Sequence edits in a nanobody against an actinomycete cupin domain protein

The target is the (S)-ureidoglycine aminohydrolase cupin domain-containing protein from Actinomycetes.

Target sequence: MDITDVVRLSAETGTANVPPIEGYEVLSAQWRETEYLAYGGPAKEYTGGFWTGEPGAVRIDPWPYDEICVILSGRVAVADLDGGRAEFGAGEAFFIPRGFAGDWVTIEPTSKVFVAVTR

Starting nanobody (VHH), numbered sequentially along the chain: ELQLVESGGGLVQAGGSLTVSCAASGRTDDILVMGWSRQAPGKERELVAVITYGGSPLYADTVKGRFTISRDNAKNTLYLQMNSLKPEDTAMYYCAAVLTESLHKWYWGQGTQVTVSG

Here is the predicted structure of the unmutated complex.
């Protein structure tokens, strides 16, 4: 292996993917996101990359894997189904455990890096 | 196109056992997580169990200790062994999957009916 195996996490280097909106529980008038997947393979222990989103909200019931997020710009909230809520802005990182049921809210135009852990 | 086809549902008496299966085809190399949900008449769909590619299961509290999820990656088949069945377990059982390209999206099958009498 050499330096060419080191992957940048950016909109320019990941594989762009706009997940289909069908099947989402969209809570806002619109939902817009793009994933830029930089890592994923047959072993499937980790999948991750770069993400952008416009303001909007979806319910994820439940999170199918552990997810680590680092917000690079913008602001998001994560809310549970019982009225609990936390917000995260640029430079903040958080962990959403597998099985968490709740809402992802993109408050401002946001970019993040993320890793989904499926071991 | 990913296809999820459930089978093995049926009528069973309370206290009995049943295994439901889900055959996955198309896009199976992209499957990251599989699981089971259920929906009883007049109720919201609820999670029953999920399992990762590596075989790590997670169960809803209502079925923990009674149900066992497993997957056979070579056959692309998901199983749910249901023991000590209760009338409250009566529902349509849906196979579900998450693909690597749509990390927060669940894809659903058509469902198989499980009815627990008594």

All structures and outcomes here are computed predictions, not measurements.

For the Thr100→Ile/Leu103→Met mutant, the predicted strength of binding grows. The starting design has no reliable placement on the target, whereas this CDR3 mutant docks. Ile100 lies against target Leu37 and Thr47, and Met103 meets target Thr47, Tyr65 and Phe114, with a backbone hydrogen bond to Tyr65. Both side chains plausibly suit this largely nonpolar patch, though their effects are not separated. The mutant becomes the current lead.

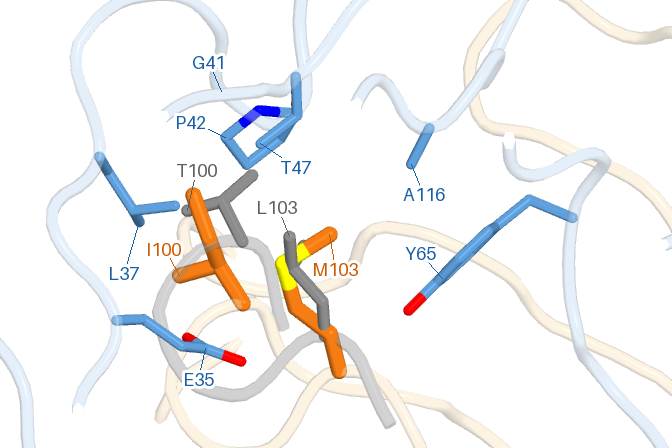
Thr100→Ile/Leu103→Met is shown with old side chains in gray, new ones in orange and target residues, including Leu37, Thr47 and Tyr65, in blue. Dashes in these pictures mark polar contacts in a single prediction; only those that persist from model to model count as bonds in the text.

The Leu32→Phe change is predicted to hurt binding. Leu32 in CDR1 rests against target Gly41 and Pro42, and with phenylalanine there the nanobody cannot be placed reliably. The ring may be too bulky for the space beside this target loop, and Leu32 stays.

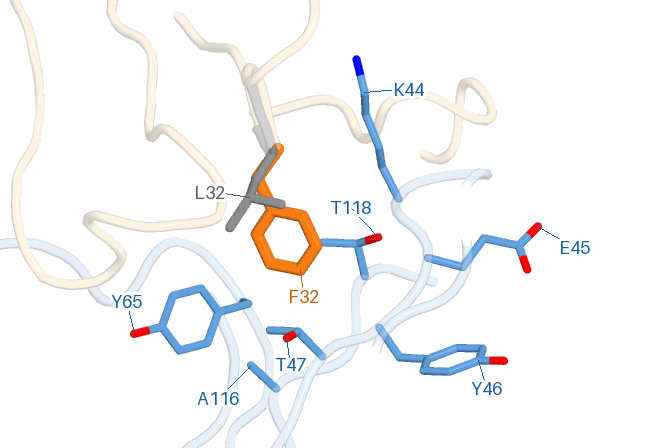
Leu32→Phe is shown with target Tyr46, Thr47, Tyr65 and Thr118.

The computed verdict on Asp29→Phe/Ser102→Phe is improved binding. CDR1 position 29 only grazes target Pro42 with either residue. In CDR3, Ser102 scarcely reaches target Pro19 and Pro20, while Phe102 covers both and Asn17. Ile100 also gains contact with target Gly41, and the Met103 backbone bonds to target Glu35. Aromatic rings pack well on proline, which may contribute, but neither edit is tested alone. Both are carried forward.

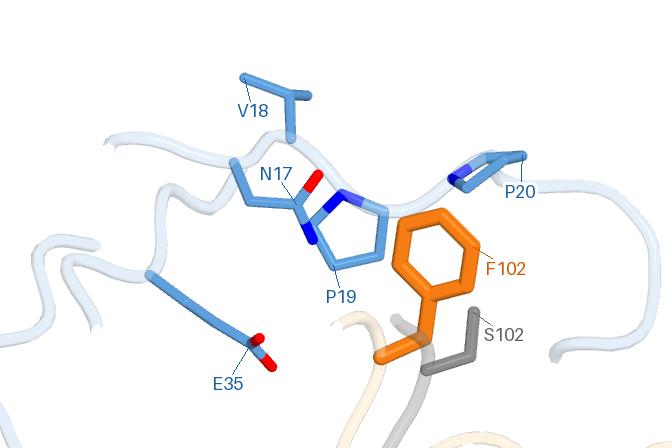
Ser102→Phe is shown with target Asn17, Pro19 and Pro20.

What Thr52→Ile/Pro57→Gly does to predicted binding is weaken it greatly. In CDR2, Thr52 contacts target Thr118 and Arg119 and hydrogen-bonds to the latter's backbone, while the Pro57 backbone bonds to target Arg98. The mutant yields no dependable complex and is dropped. Loss of the hydroxyl, a looser loop with glycine, or both could be responsible.

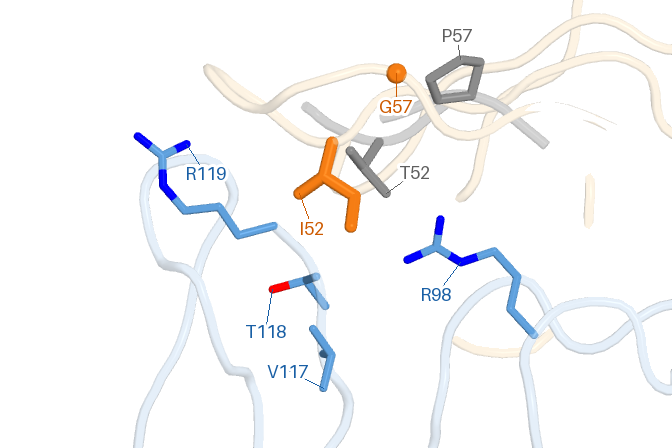
Thr52→Ile/Pro57→Gly is shown with target Arg98, Thr118 and Arg119.

For the Phe102→Asn mutant, modelled binding strength shrinks. Asparagine still touches target Pro19 and Pro20 but not Asn17. Hydrogen bonds from Met103 to target Glu35 and from Lys105 to the target Pro20 backbone disappear, although Thr52 gains one to the backbone of target Thr118. A polar amide is probably a poorer partner for the prolines than a ring, and the current lead stands.

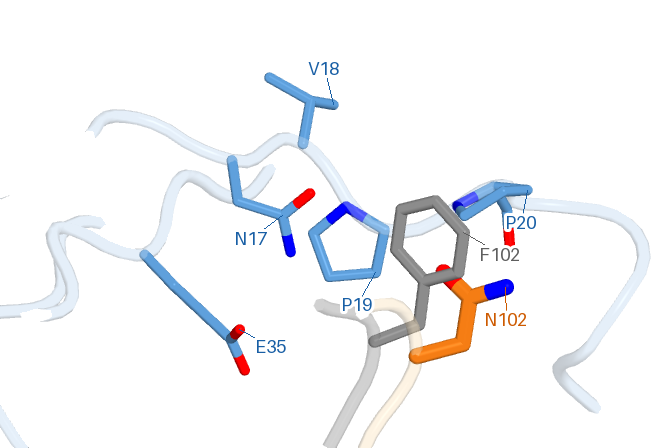
Phe102→Asn is shown with target Asn17, Pro19, Pro20 and Glu35.

The Phe102→Ser/Met103→Leu/His104→Arg change is expected to hurt binding. Serine makes only glancing contacts, and leucine loses target Leu37 and Thr47. His104 lies against target Ile60 and Trp63 and hydrogen-bonds to target Tyr65 and Glu67. Arginine instead touches target Tyr24 and Ile60 and forms a salt bridge with Glu67, but comes close to target Lys112. Repulsion there may offset the bridge, though the lost packing could matter as much. None of the edits is kept.

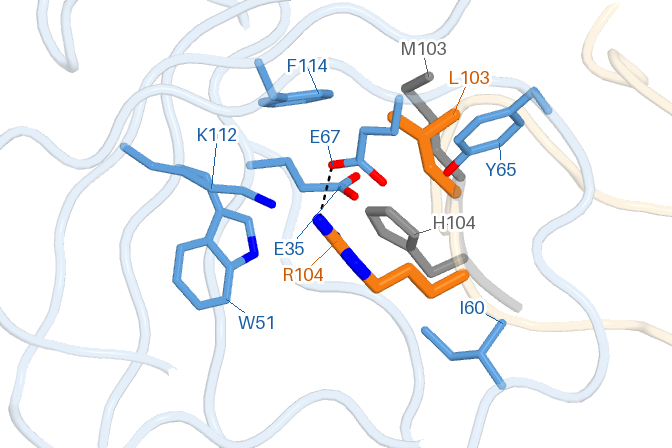
Met103→Leu/His104→Arg is shown with target Tyr65, Glu67, Lys112 and Phe114.

The predicted verdict on Phe29→Asp/Ser56→Asp/Met103→Leu is sharply reduced binding. Position 29 remains marginal, Asp56 in CDR2 adds a salt bridge to target Arg98, and Leu103 keeps the partners of methionine. Elsewhere, Phe102 gains target Val18 and Lys105 loses its bond to target Pro20. These contacts do not explain so large a drop, and the mutant is discarded.

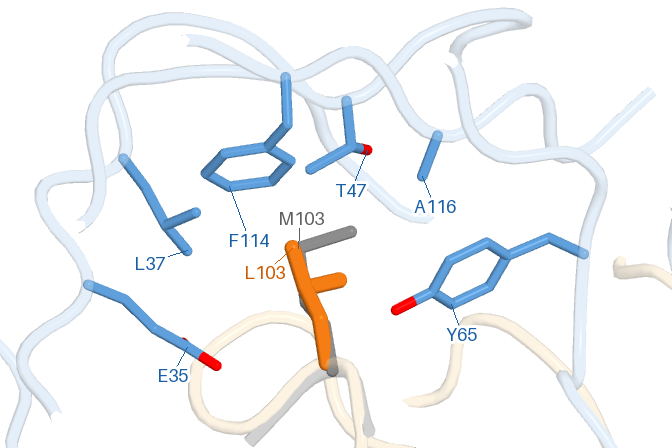
Met103→Leu is shown with target Leu37, Thr47, Tyr65 and Phe114.

What Thr52→Asn/Pro57→Ala/Val98→Thr does to modelled binding is strengthen it. Asn52 stays against target Thr118 and Arg119 but hydrogen-bonds to target Arg98 in place of the Arg119 backbone. Ala57 preserves the backbone bond to target Arg98. In CDR3, the binder's Thr98 keeps valine's contact with target Pro64 and adds a hydrogen bond to target Tyr65. Binder Val33 now touches that tyrosine, while His104 loses its bond to it. The new polar contacts may underlie the gain, and all three edits enter the current lead.

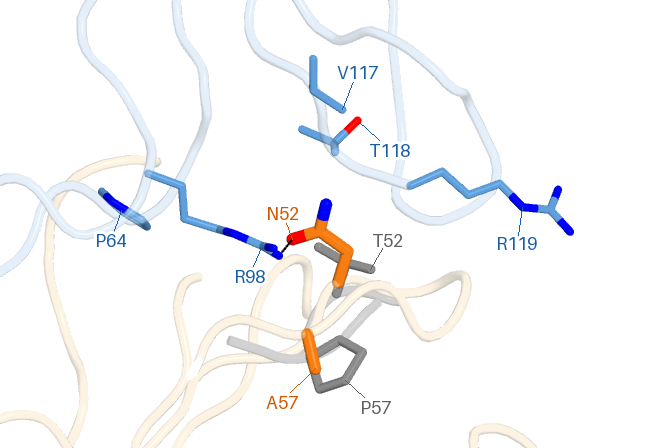
Thr52→Asn/Pro57→Ala is shown with target Arg98, Thr118 and Arg119.

For the Met103→Leu mutant, predicted binding strength falls steeply. Met103 sits among target Glu35, Thr47, Tyr65 and Phe114, and this edit alone leaves the nanobody without a credible docked position. Both residues are hydrophobic, so shape is the likely cause, with flexible, unbranched methionine fitting where branched leucine fits poorly. Met103 is retained.

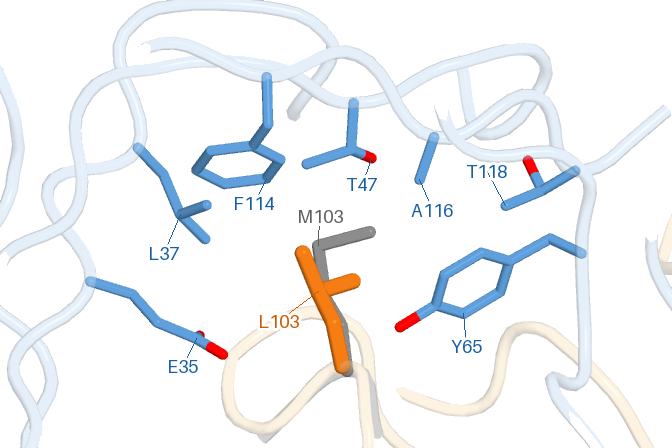
Met103→Leu is shown with target Glu35, Thr47, Tyr65 and Phe114.

The Phe102→Gly/Met103→Leu change severely hurts computed binding. It removes the ring that lies on target Val18, Pro19 and Pro20 along with the methionine, and no reliable complex results. Leu103 alone already has this effect, so the rejected mutant says little about glycine.

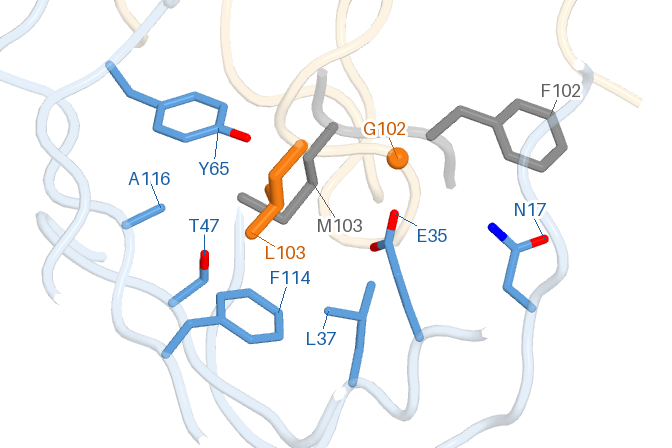
Phe102→Gly/Met103→Leu is shown with target Asn17, Glu35, Tyr65 and Phe114.

The verdict on Ile100→Val is greatly reduced binding in the prediction. Isoleucine presses against target Leu37 and Thr47, whereas valine, one carbon smaller, only brushes them and Gly41. Binder Leu32 loses its packing on target Tyr65, binder Thr98 its bond to that tyrosine, and Met103 its packing on target Glu35. The extra reach apparently helps seat the neighbouring residues too, and Ile100 stays.

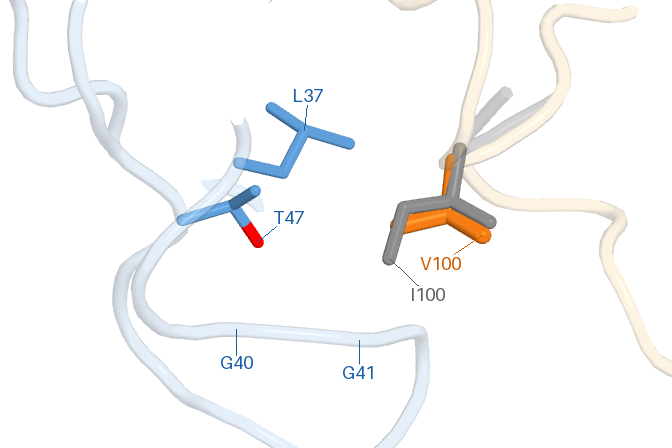
Ile100→Val is shown with target Leu37, Gly40, Gly41 and Thr47.

What Phe102→Asn/Lys105→Arg does to expected binding is weaken it markedly. Lys105 in CDR3 bonds to the backbone of target Glu22 and lies along Gly23 and Tyr24, next to the stretch that Phe102 covers. The mutant has no trustworthy placement and is set aside. Asn102 is unfavorable alone in an earlier background, and arginine may add to the damage, but its share is unknown.

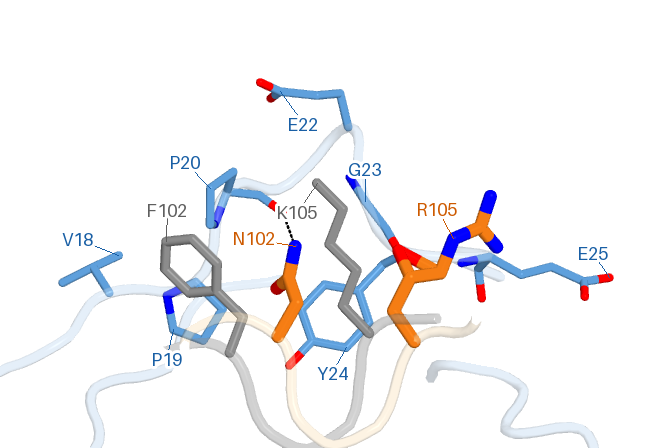
Phe102→Asn/Lys105→Arg is shown with target Pro19, Pro20, Glu22 and Tyr24.

For the Phe102→Gly mutant, the predicted strength of binding grows. The ring's contacts with target Val18, Pro19 and Pro20 give way to a backbone hydrogen bond with target Glu35. Met103 loses its packing on that glutamate, and Lys105 its contact with target Gly23. Glycine may allow a backbone conformation that is worth more than the lost packing and is harder for asparagine to adopt. The result also points to leucine as the liability in Phe102→Gly/Met103→Leu. Gly102 joins the current lead.

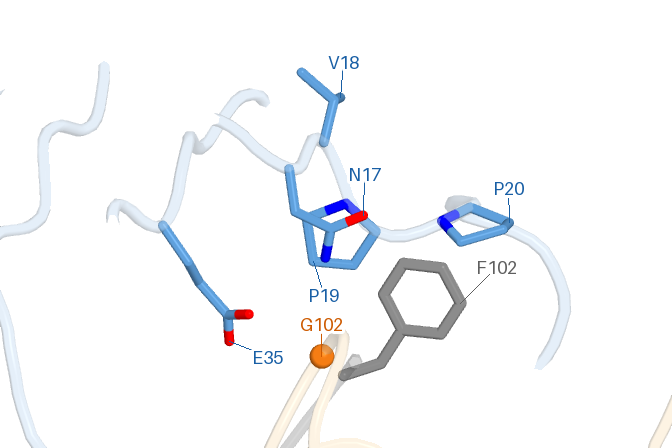
Phe102→Gly is shown with target Val18, Pro19, Pro20 and Glu35.

The Asn52→Asp/His104→Arg change is predicted to hurt binding badly. Despite its complementary charge, Asp52 loses the hydrogen bond to target Arg98. Arg104 forms salt bridges with target Glu35 and Glu67, but leaves target Trp63 and again approaches the positive Lys112. Binder Leu32, Val33 and Thr98 all lose interactions with target Tyr65, suggesting a shift that the bridges cannot repay. Neither edit is adopted.

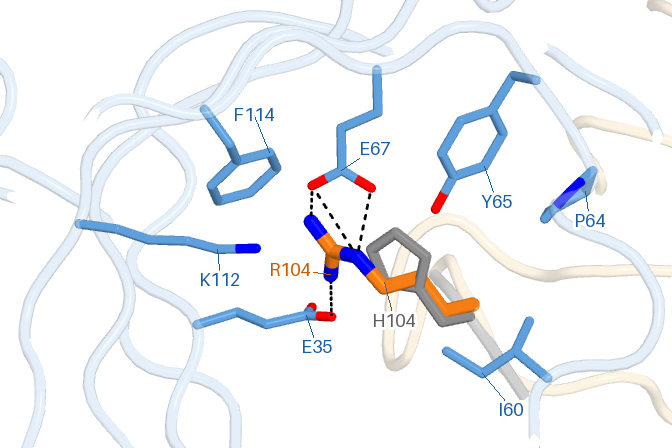
His104→Arg is shown with target Glu35, Glu67 and Lys112.

The modelled verdict on Asp30→Asn/Leu58→Phe/His104→Tyr is much reduced binding. In the current lead, Asp30 in CDR1 hardly reaches target Pro42, Leu58 in CDR2 rests on target Arg98, and His104 contacts target Ile60 and Trp63 while bonding to Glu67. The mutant cannot be docked with confidence and is dropped. Either larger ring could crowd its site, but the cause is not isolated.

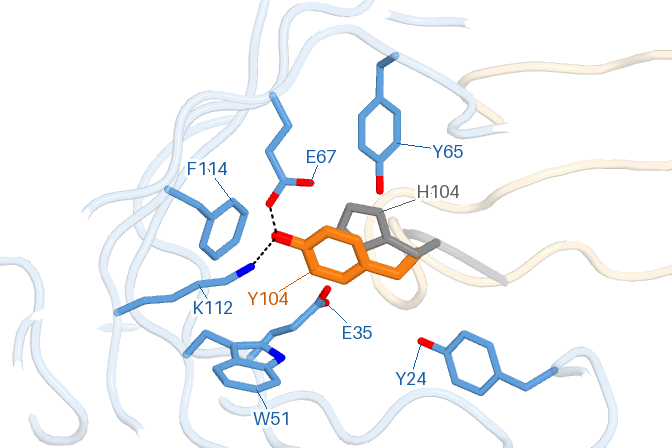
His104→Tyr is shown with target Tyr65, Glu67, Lys112 and Phe114.

What Phe29→Leu/Gly102→Arg does to predicted binding is weaken it greatly. Position 29 still only skims target Pro42, while Arg102 trades the backbone bond to target Glu35 for contact with Pro19. Gains elsewhere, including a backbone bond from Glu101 to target Asn17, do not compensate. Losing glycine is the likelier cause, although the edits are not separated, and the current lead is unchanged.

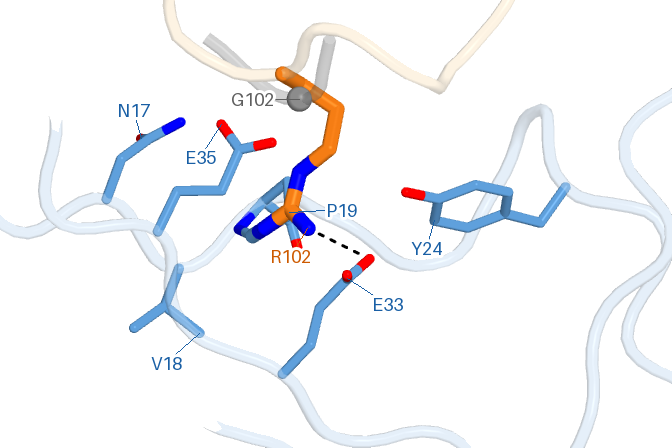
Gly102→Arg is shown with target Asn17, Pro19 and Glu35.

The best design overall carries Asp29→Phe/Thr52→Asn/Pro57→Ala/Val98→Thr/Thr100→Ile/Ser102→Gly/Leu103→Met. It is predicted to bind far better than the starting nanobody, with moderate confidence in the modelled interface.

Final sequence: ELQLVESGGGLVQAGGSLTVSCAASGRTFDILVMGWSRQAPGKERELVAVINYGGSALYADTVKGRFTISRDNAKNTLYLQMNSLKPEDTAMYYCAATLIEGMHKWYWGQGTQVTVSG

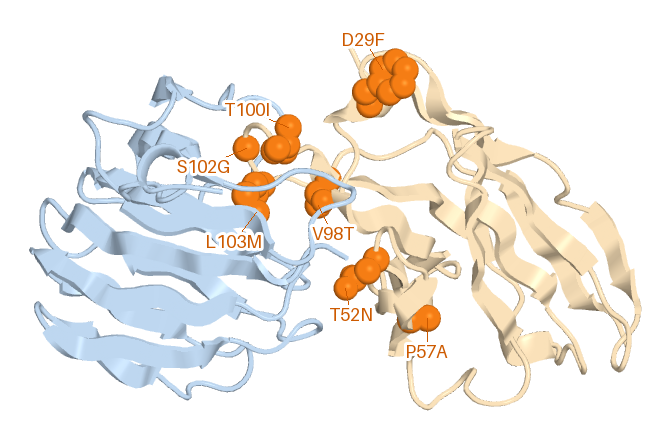
The whole final complex is shown with the target in pale blue, the binder in pale orange and side chains that differ from the start as orange spheres.

The predictions favor an interface carried by CDR3, with isoleucine at 100 to reach target Leu37 and methionine at 103 to fit against target Thr47, Tyr65 and Phe114. At 102, glycine bonding to target Glu35 is preferred to phenylalanine, which is in turn preferred to asparagine. Single edits support these choices, as well as leucine over phenylalanine at CDR1 position 32. Evidence from combined edits is less direct, but favors histidine at 104 near target Glu67, lysine at 105 along the target loop from Pro20 to Tyr24, and small, neutral hydrogen-bonding residues at binder positions 52 and 98, facing target Arg98 and Tyr65 respectively.

The clearest things to avoid are valine at 100, leucine at 103 and phenylalanine at 32, with arginine or tyrosine at 104 and arginine at 102 also suspect. Every mutant that adds a salt bridge is predicted to bind less well, though each carries other edits too, so close fit and well-placed hydrogen bonds appear a safer guide against this target than added charge.